# Meeting an Acidic Helix: A Nanobody on RecX

One phenylalanine stands out at this site: a large, greasy ring on a helix, in a neighborhood dominated by acids. Any binder that settles here has to deal with both characters at once. The target is the regulatory protein RecX from Gammaproteobacteria, possibly a single domain of it, and the binder is a nanobody. RecX proteins are best known as regulators of the recombinase RecA. The structures and binding effects described here are all computed inferences, not laboratory observations.

Target (RecX): MTEPRPSQEPKPLTEQELRQWLLGLLSRREYSALELKQKLKQKGASAEQITELLEWAQQRDYQNELRYARMQVNAKLHKGYGWFYISQFCAQQGIKKELQQQLLEELNIDWFEVATLAYRKKYADKPIADYQDKLKRIRYLQSRGFGSDTIQLVFAEIKEE

Starting nanobody: QVQLQESGGGLVQPGGSLRLSCAASGRTRRIRILGWFRQAPGKGREFVASINLSSGSTDYTDSVKGRFTISRDNAKNTMYLQMNNLKPEDTATYYCARLLYSSAYSPELGVSHWGQGTQVTVSS

This is the structural model for those sequences.
Amino acid sequence: MTEPRPSQEPKPLTEQELRQWLLGLLSRREYSALELKQKLKQKGASAEQITELLEWAQQRDYQNELRYARMQVNAKLHKGYGWFYISQFCAQQGIKKELQQQLLEELNIDWFEVATLAYRKKYADKPIADYQDKLKRIRYLQSRGFGSDTIQLVFAEIKEE
Amino acid sequence: QVQLQESGGGLVQPGGSLRLSCAASGRTRRIRILGWFRQAPGKGREFVASINLSSGSTDYTDSVKGRFTISRDNAKNTMYLQMNNLKPEDTATYYCARLLYSSAYSPELGVSHWGQGTQVTVSS
Repeated sequence: MTEPRPSQEPKPLTEQELRQWLLGLLSRREYSALELKQKLKQKGASAEQITELLEWAQQRDYQNELRYARMQVNAKLHKGYGWFYISQFCAQQGIKKELQQQLLEELNIDWFEVATLAYRKKYADKPIADYQDKLKRIRYLQSRGFGSDTIQLVFAEIKEE
Repeated sequence: QVQLQESGGGLVQPGGSLRLSCAASGRTRRIRILGWFRQAPGKGREFVASINLSSGSTDYTDSVKGRFTISRDNAKNTMYLQMNNLKPEDTATYYCARLLYSSAYSPELGVSHWGQGTQVTVSS
């Protein structure tokens, strides 16, 4: 007989147990409020518990939407994404448009450098073979979320080399 | 490919002044943001100042506001950090950096290119 005793039906975690578990998560990285709601729901927390736990974490600055959003924007920039991609990601994480706009104004992002690094990561110094290859490379940068003005600047720089 | 080379570091007495230079070479014509970071012994690198090369907009960490001034000479592809009223706590290796964004809270992860560093020592 290999069966451990069947686990009893999980009883709801107490608020103290959920707080301890939540602190464990937050000690490892930043989370959005939406992410935490989803994880708490999966853990069996009620809607009322989730509201109380998020308020508790926010009041003690264990969870902060601006810190989360800033971390994610920096990470996506480093991975070579443009604003259209980053804004969509933030929206999917429940980050309000007002907060996104605040970050965009605060950070004064060098979209040319971000896009140039993304281009070099994909294509290095390979010459553009023909017009169809150029169109493919433009579409790549568009799919990463860069705007047309930024893409034009990248190709102006590449043309001089 | 961009290369950054710092110069102008040295030993100075408290209250003194130094001017650091950062010469950019290679593909420089579209650099938008340059800045300075510093690293004291046993500590991580911290942001000091940045400048947007188009707008001239600057940003400084609080501990240097009013004492340090970042500037650029576009004709020479050179950025400067004028450091006045130097204090022993300003002792560090100073690094020039090209940044993806400017902010008093810019983390090192936002840096695309680093210089080699120049030592600044403030001591009696």

Residues are numbered sequentially along each chain, not by an antibody scheme. The phenylalanine is F112 of the target. Around it lie the acids E106, D110, E113, E157, E160 and E161, the polar N74 and N108, and greasy patches at L77, L107, I109, V114 and L117. In each variant below, the parent is the best design so far.

## CDR3 against E113, L107 and N74

The first variant joins two CDR3 substitutions, R98Q and G110D. In the parent, binder R98 packs on target E113 and forms a salt bridge with it, while G110 only grazes N74. Does the R98Q/G110D variant show enhanced affinity over the parent? No, the prediction is a greatly diminished one, and the parent stays. The model finds no pose it can trust, so there are no new contacts to read. Glutamine is neutral, so losing the charge attraction to E113 probably contributes, but the pair can't be separated.

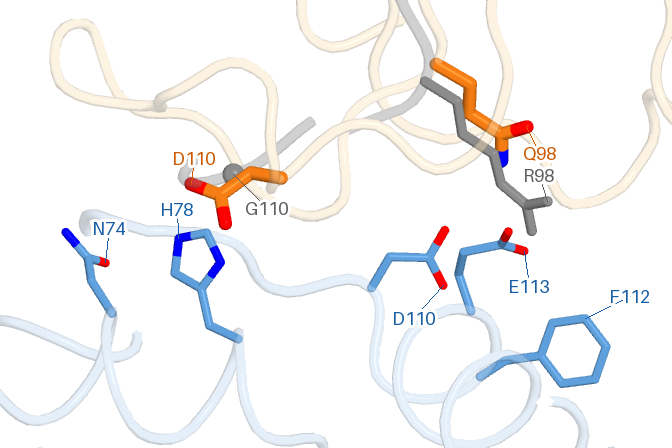
Close-up of R98Q and G110D, with the old side chains gray, the new ones orange and target residues N74, H78, D110, F112 and E113 blue. Here and below, any dashes link polar atoms that lie close in one sampled model; the discussion ignores those that don't recur across predictions.

Next comes S102P, also in CDR3. The parent's S102 shares a backbone-to-backbone hydrogen bond with target L107. Does S102P improve binding to the target? No, it is predicted to make binding much worse, and the parent is kept. Again no reliable pose emerges. Proline restricts the backbone and its hydrogen bonding, which likely matters where the backbone itself makes the contact.

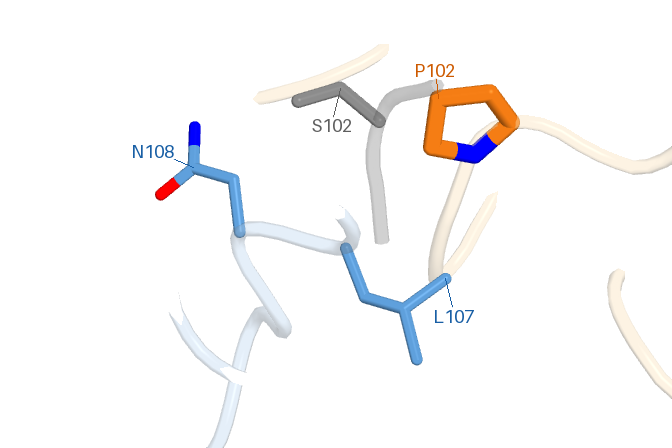
Close-up of S102P, with target residues L107 and N108.

One position earlier, the substitution is Y101L. The parent's Y101 hydrogen-bonds to N74 and packs on N74, L77, L107 and I109. Is binding impaired by Y101L? No, it is predicted to be about the same, so the parent doesn't change. L101 packs on L107 and I109 only, while binder S112 picks up packing on L117. Leucine is greasy enough to suit L107 and I109, which may offset the missing polar contact.

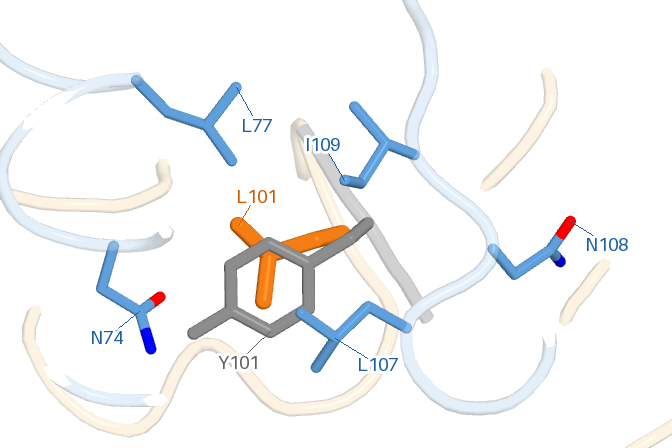
Close-up of Y101L, with target residues N74, L77, L107, N108 and I109.

## CDR2 and the N108 loop

In CDR2 the substitution is N52D. The parent's N52 just brushes N108, in the target loop that runs through I109 to D110. Does the N52D variant hold onto the target as well as before? Yes, and far better by prediction, so it becomes the new parent. D52 now hydrogen-bonds to N108. Elsewhere, S112 packs on L117 and binder H113 hydrogen-bonds to E113, while R27 gives up its salt bridge with E157. Aspartate's charge probably makes it a stronger polar partner for the neutral N108.

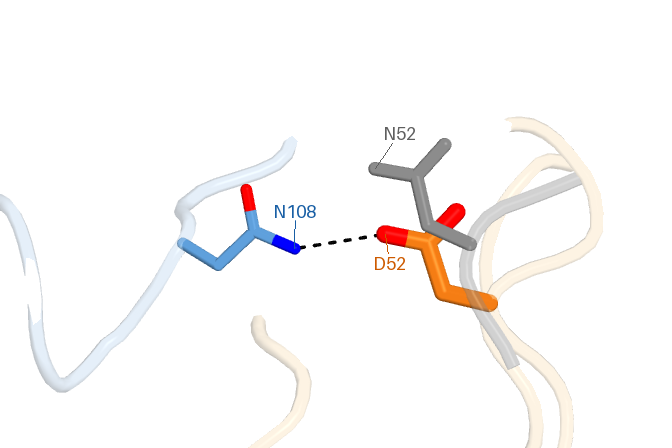
Close-up of N52D, with target residue N108.

The next variant pairs I33Q in CDR1 with Y105N in CDR3. I33 lightly touches N108 and D110; Y105 packs on R70 and E106. Does the I33Q/Y105N variant show enhanced affinity over the parent? No, it is predicted to be diminished, and the parent stands. Q33 gains a hydrogen bond to the backbone of N108, but N105 packs on R70 alone. Asparagine is smaller than tyrosine and has no ring, so lost contact area may be part of the cost. Which substitution does more harm is unclear.

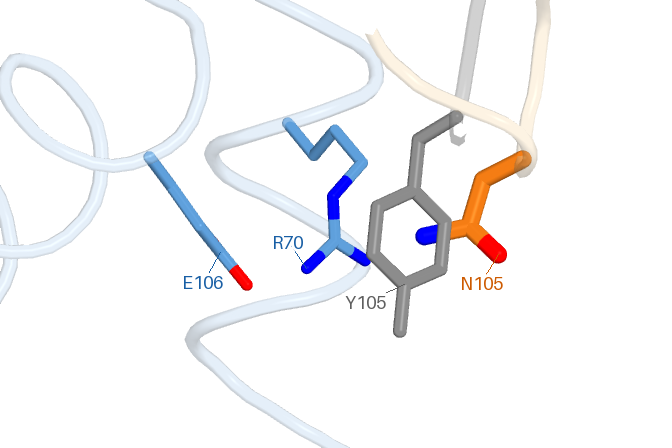
Close-up of Y105N, with target residues R70 and E106.

## The outer CDR3 loop near E106 and H78

Three substitutions arrive together: I31L in CDR1, with A104P and S106A in CDR3. None of the old residues has a steady contact with the target. Does I31L/A104P/S106A improve binding? Yes, the prediction is plainly better, and this variant becomes the parent. Yet the new residues do little directly: P104 grazes E106, and L31 and A106 touch nothing steadily. Around them, R27 packs on R120, R29 exchanges its salt bridge with E160 for packing, and L100 packs on H78, while L109 leaves H78 and S112 leaves L117. These mixed shifts don't explain the gain, and no single substitution can claim it.

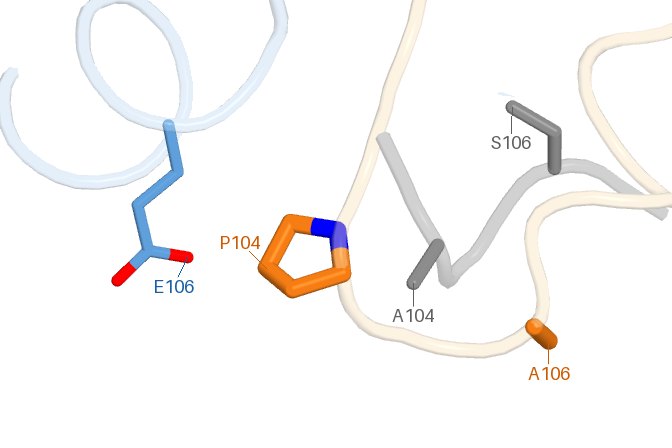
Close-up of A104P and S106A, with target residue E106.

Further along CDR3, the variant is L109D with G110S. The parent's L109 makes a backbone hydrogen bond to H78, and G110 lightly touches H78. Is binding impaired by L109D/G110S? Not at all; it is predicted to be enhanced, and the variant becomes the parent. D109 keeps the backbone bond to H78 and adds a hydrogen bond to N74, which S110 grazes. Nearby, P107 packs on N74, S112 returns to L117, and R32 hydrogen-bonds to the backbone of N108. R27 loses its packing on R120, and L100 its packing on H78. A polar side chain facing polar N74 is a likely contributor, though the two substitutions are not tested apart.

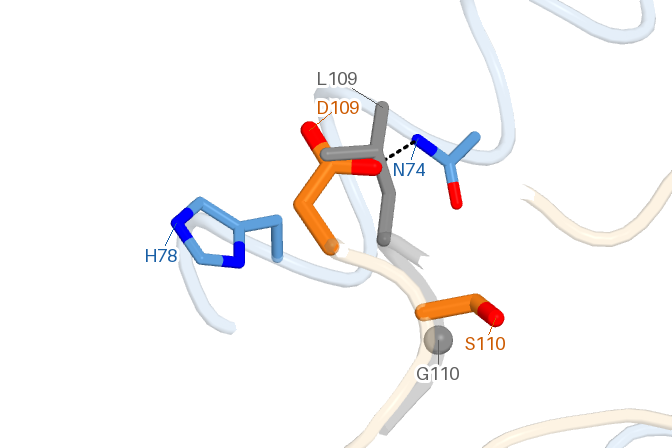
Close-up of L109D and G110S, with the old binder laid onto the new pose and target residues N74 and H78.

## CDR1 over the N108–D110 loop

Here the variant is R32N with I33N. R32 hydrogen-bonds to N108 and to the backbone of N108 and I109, and it packs on D110; I33 lightly touches N108 and D110. Does the R32N/I33N variant hold onto the target as well as before? No, it is predicted to hold on far less well, and the parent remains. N32 keeps D110 through packing and a hydrogen bond, and N33 bonds to the backbone of N108. Asparagine lacks arginine's positive charge, a probable loss beside the acid D110, though the I33N change may share the blame.

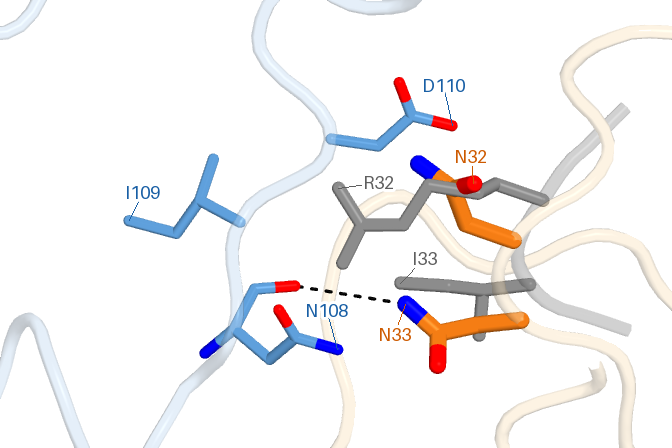
Close-up of R32N and I33N, with target residues N108, I109 and D110.

The same loop meets R32G, D52S and S103E together. R32 has the contacts just described, D52 hydrogen-bonds to N108, and S103 grazes E106 and L107. Does this triple variant show enhanced affinity over the parent? No, the prediction is strongly diminished, and the parent is retained. No dependable pose is found. Glycine has no side chain to replace arginine's contacts, which probably hurts, but the three effects are entangled.

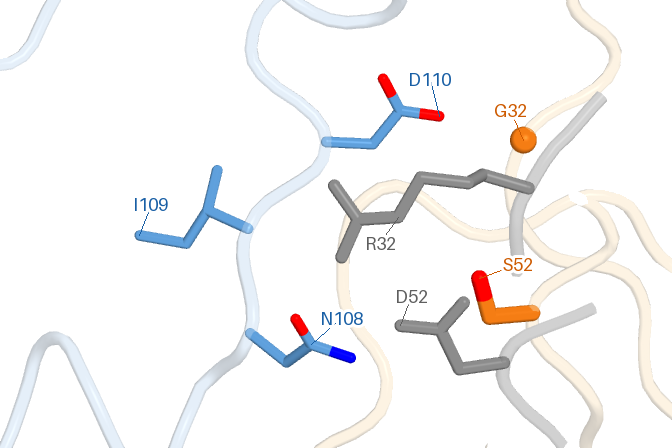
Close-up of R32G and D52S, with target residues N108, I109 and D110.

## From N74 to the acidic helix end

D109T now stands alone. The parent's D109 hydrogen-bonds to N74, and its backbone hydrogen-bonds to H78. Does D109T improve binding? No, it is predicted to be roughly neutral, and the parent stays. T109 keeps both hydrogen bonds and adds packing on H78. Threonine is also polar, so N74 seems to need a hydrogen-bonding partner more than a charged one.

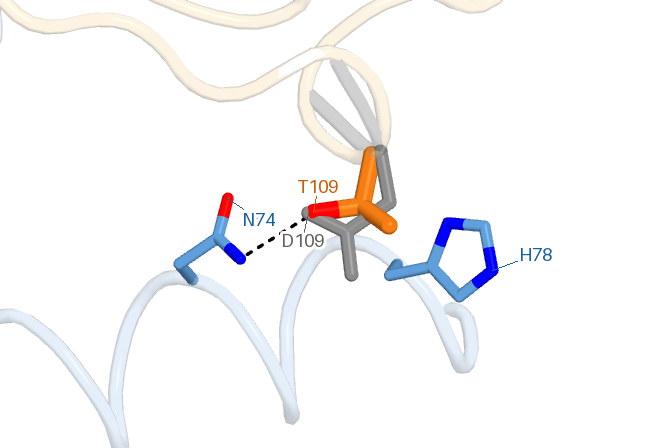
Close-up of D109T, with target residues N74 and H78.

Another triple combines R27E and R29H in CDR1 with Y101F in CDR3. R27 packs on E161 and forms a salt bridge with it, despite lying near the like-charged R120. R29 has a salt bridge with E157, and Y101 has its hydrogen bond to N74 and its greasy packing. Is binding impaired by R27E/R29H/Y101F? Yes, it is predicted to be impaired, so the parent holds its place. E27 pairs with R120, H29 packs on and hydrogen-bonds to E157, and F101 keeps all the packing but not the hydrogen bond. R30 gains packing on E157, while Y105 loses R70. Placing a negative charge in an acid-rich area may be costly, but the contributions remain unresolved.

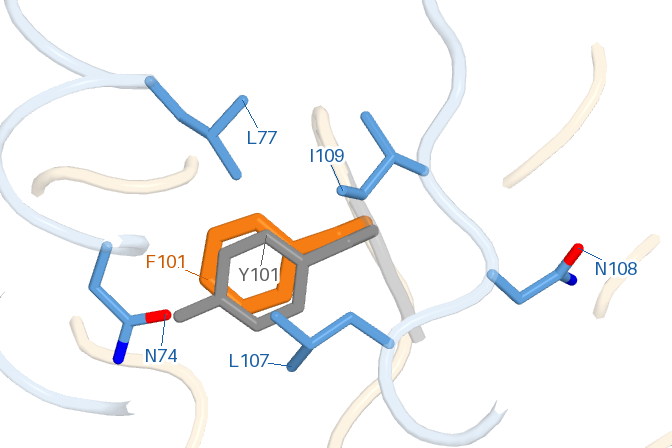
Close-up of Y101F, with target residues N74, L77, L107, N108 and I109.

I33R tests position 33 by itself. The parent's I33 lightly touches N108 and D110. Does the I33R variant hold onto the target as well as before? No, it is predicted to hold on far less well, and the parent is unchanged. R33 only brushes N108. L100 moves from L77 to L117, P107 leaves N74, and R27 is no longer close to R120. These shifts don't account for so large a drop; a bulky charge may simply fit poorly where a compact greasy residue sat.

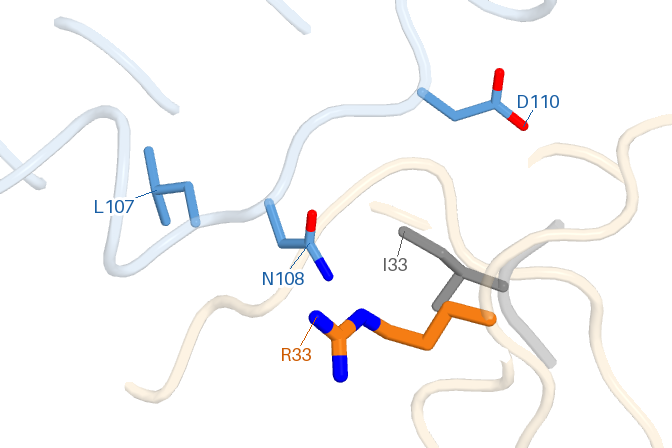
Close-up of I33R, with target residues L107, N108 and D110.

The next triple is R98N, S102L and D109T. R98 packs on E113 and forms a salt bridge with it, S102 shares its backbone bond with L107, and D109 bonds to N74 and, through its backbone, to H78. Does this variant show enhanced affinity over the parent? No, it is predicted to be diminished, and the parent stays. N98 has only a hydrogen bond to E113. L102 keeps the backbone bond, and T109 keeps both of its bonds and packs on H78. R27 gains packing on E157, but D52 loses N108, Y105 loses R70 and P107 loses N74. Since D109T alone is neutral, the missing positive charge at 98 is a likelier suspect, though not a proven one.

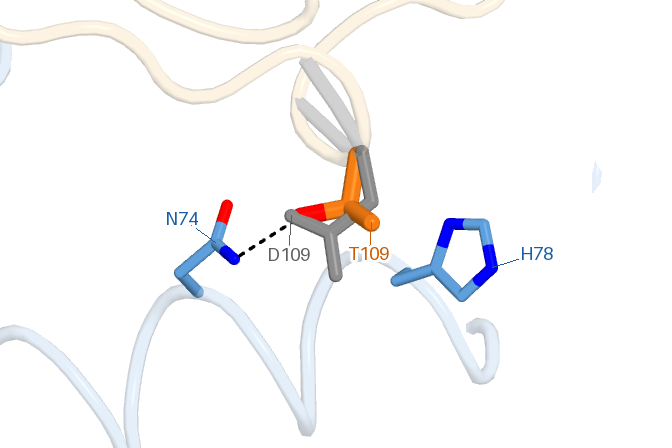
Close-up of D109T in the R98N/S102L/D109T variant, with target residues N74 and H78.

## The E113 edge and CDR1 once more

Late in CDR3, the substitution is S112K. The parent's S112 hydrogen-bonds to E113 and packs on E113 and L117. Does S112K improve binding to the target? No, it is predicted to make binding worse, and the parent is kept. K112 forms a salt bridge with E113 but gives up the packing. S102 gains a hydrogen bond to N108, while R32 loses one to that residue's backbone. A charged lysine is probably a poor neighbor for greasy L117.

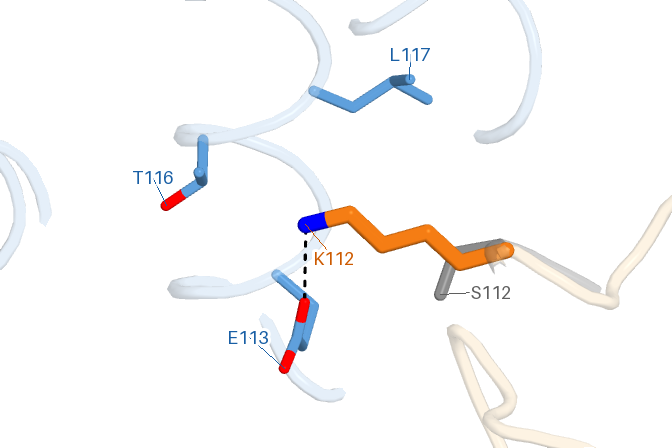
Close-up of S112K, with target residues E113, T116 and L117.

Finally, R27P joins R32K in CDR1. R27 has its salt bridge and packing with E161, near R120; R32 hydrogen-bonds to N108 and to the backbone of N108 and I109, and packs on D110. Is binding impaired by R27P/R32K? No, it is predicted to be preserved, about level with the parent, which therefore stays. P27 barely meets E161. K32 packs on N108 and D110 and hydrogen-bonds to N108, and R30 gains packing on E157. Lysine keeps the positive charge near D110, which may be why the change is tolerated.

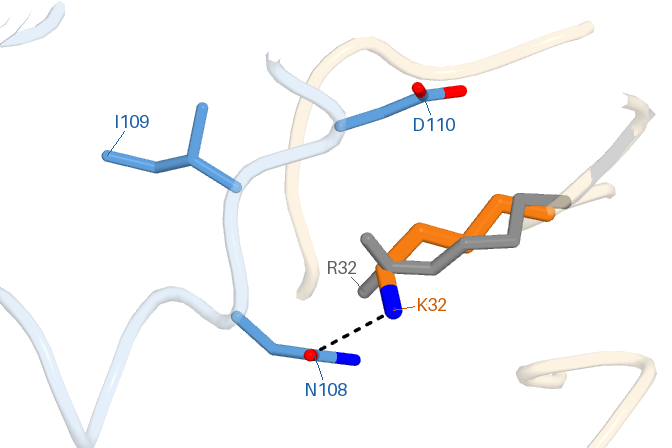
Close-up of R32K, with target residues N108, I109 and D110.

## The design that remains

The best design carries N52D, I31L, A104P, S106A, L109D and G110S, and is predicted to bind far better than the start.

Final nanobody: QVQLQESGGGLVQPGGSLRLSCAASGRTRRLRILGWFRQAPGKGREFVASIDLSSGSTDYTDSVKGRFTISRDNAKNTMYLQMNNLKPEDTATYYCARLLYSSPYAPEDSVSHWGQGTQVTVSS

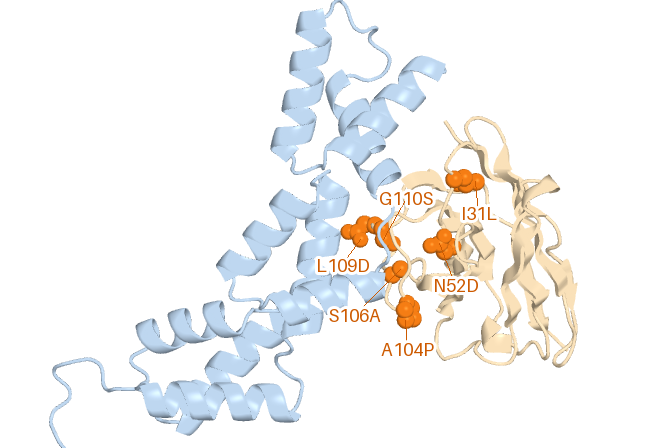
The whole final complex, with the target pale blue, the binder pale orange and the side chains that differ from the start shown as orange spheres.

## What this target wants from a binder

The predictions favor positive charge where the target is acidic. Position 98 faces E113, and both neutral replacements there come in losing combinations. Position 32 lies over D110 and N108: lysine appears tolerable, while asparagine and glycine appear only in variants that fall far behind. Position 27 looks more forgiving, since proline is tolerated alongside R32K, but glutamate there belongs to a losing set.

Polar contacts call for matched partners. Aspartate at 52 suits N108, the clearest gain from a single substitution. At 109, aspartate or threonine serves N74 equally well. Small, polar serine at 112 is favored over lysine, even though E113 is close by.

Position 101 wants a greasy side chain against L107 and I109, and leucine does about as well as tyrosine. Position 33 is best left as isoleucine: arginine alone is very costly, and glutamine and asparagine both sit in losing combinations. At 102, the backbone bond to L107 matters, so proline is the residue to avoid.

The broader lesson is that one more contact is not always a gain. Q33, K112 and E27 all find new partners, yet each belongs to a variant predicted to bind less well.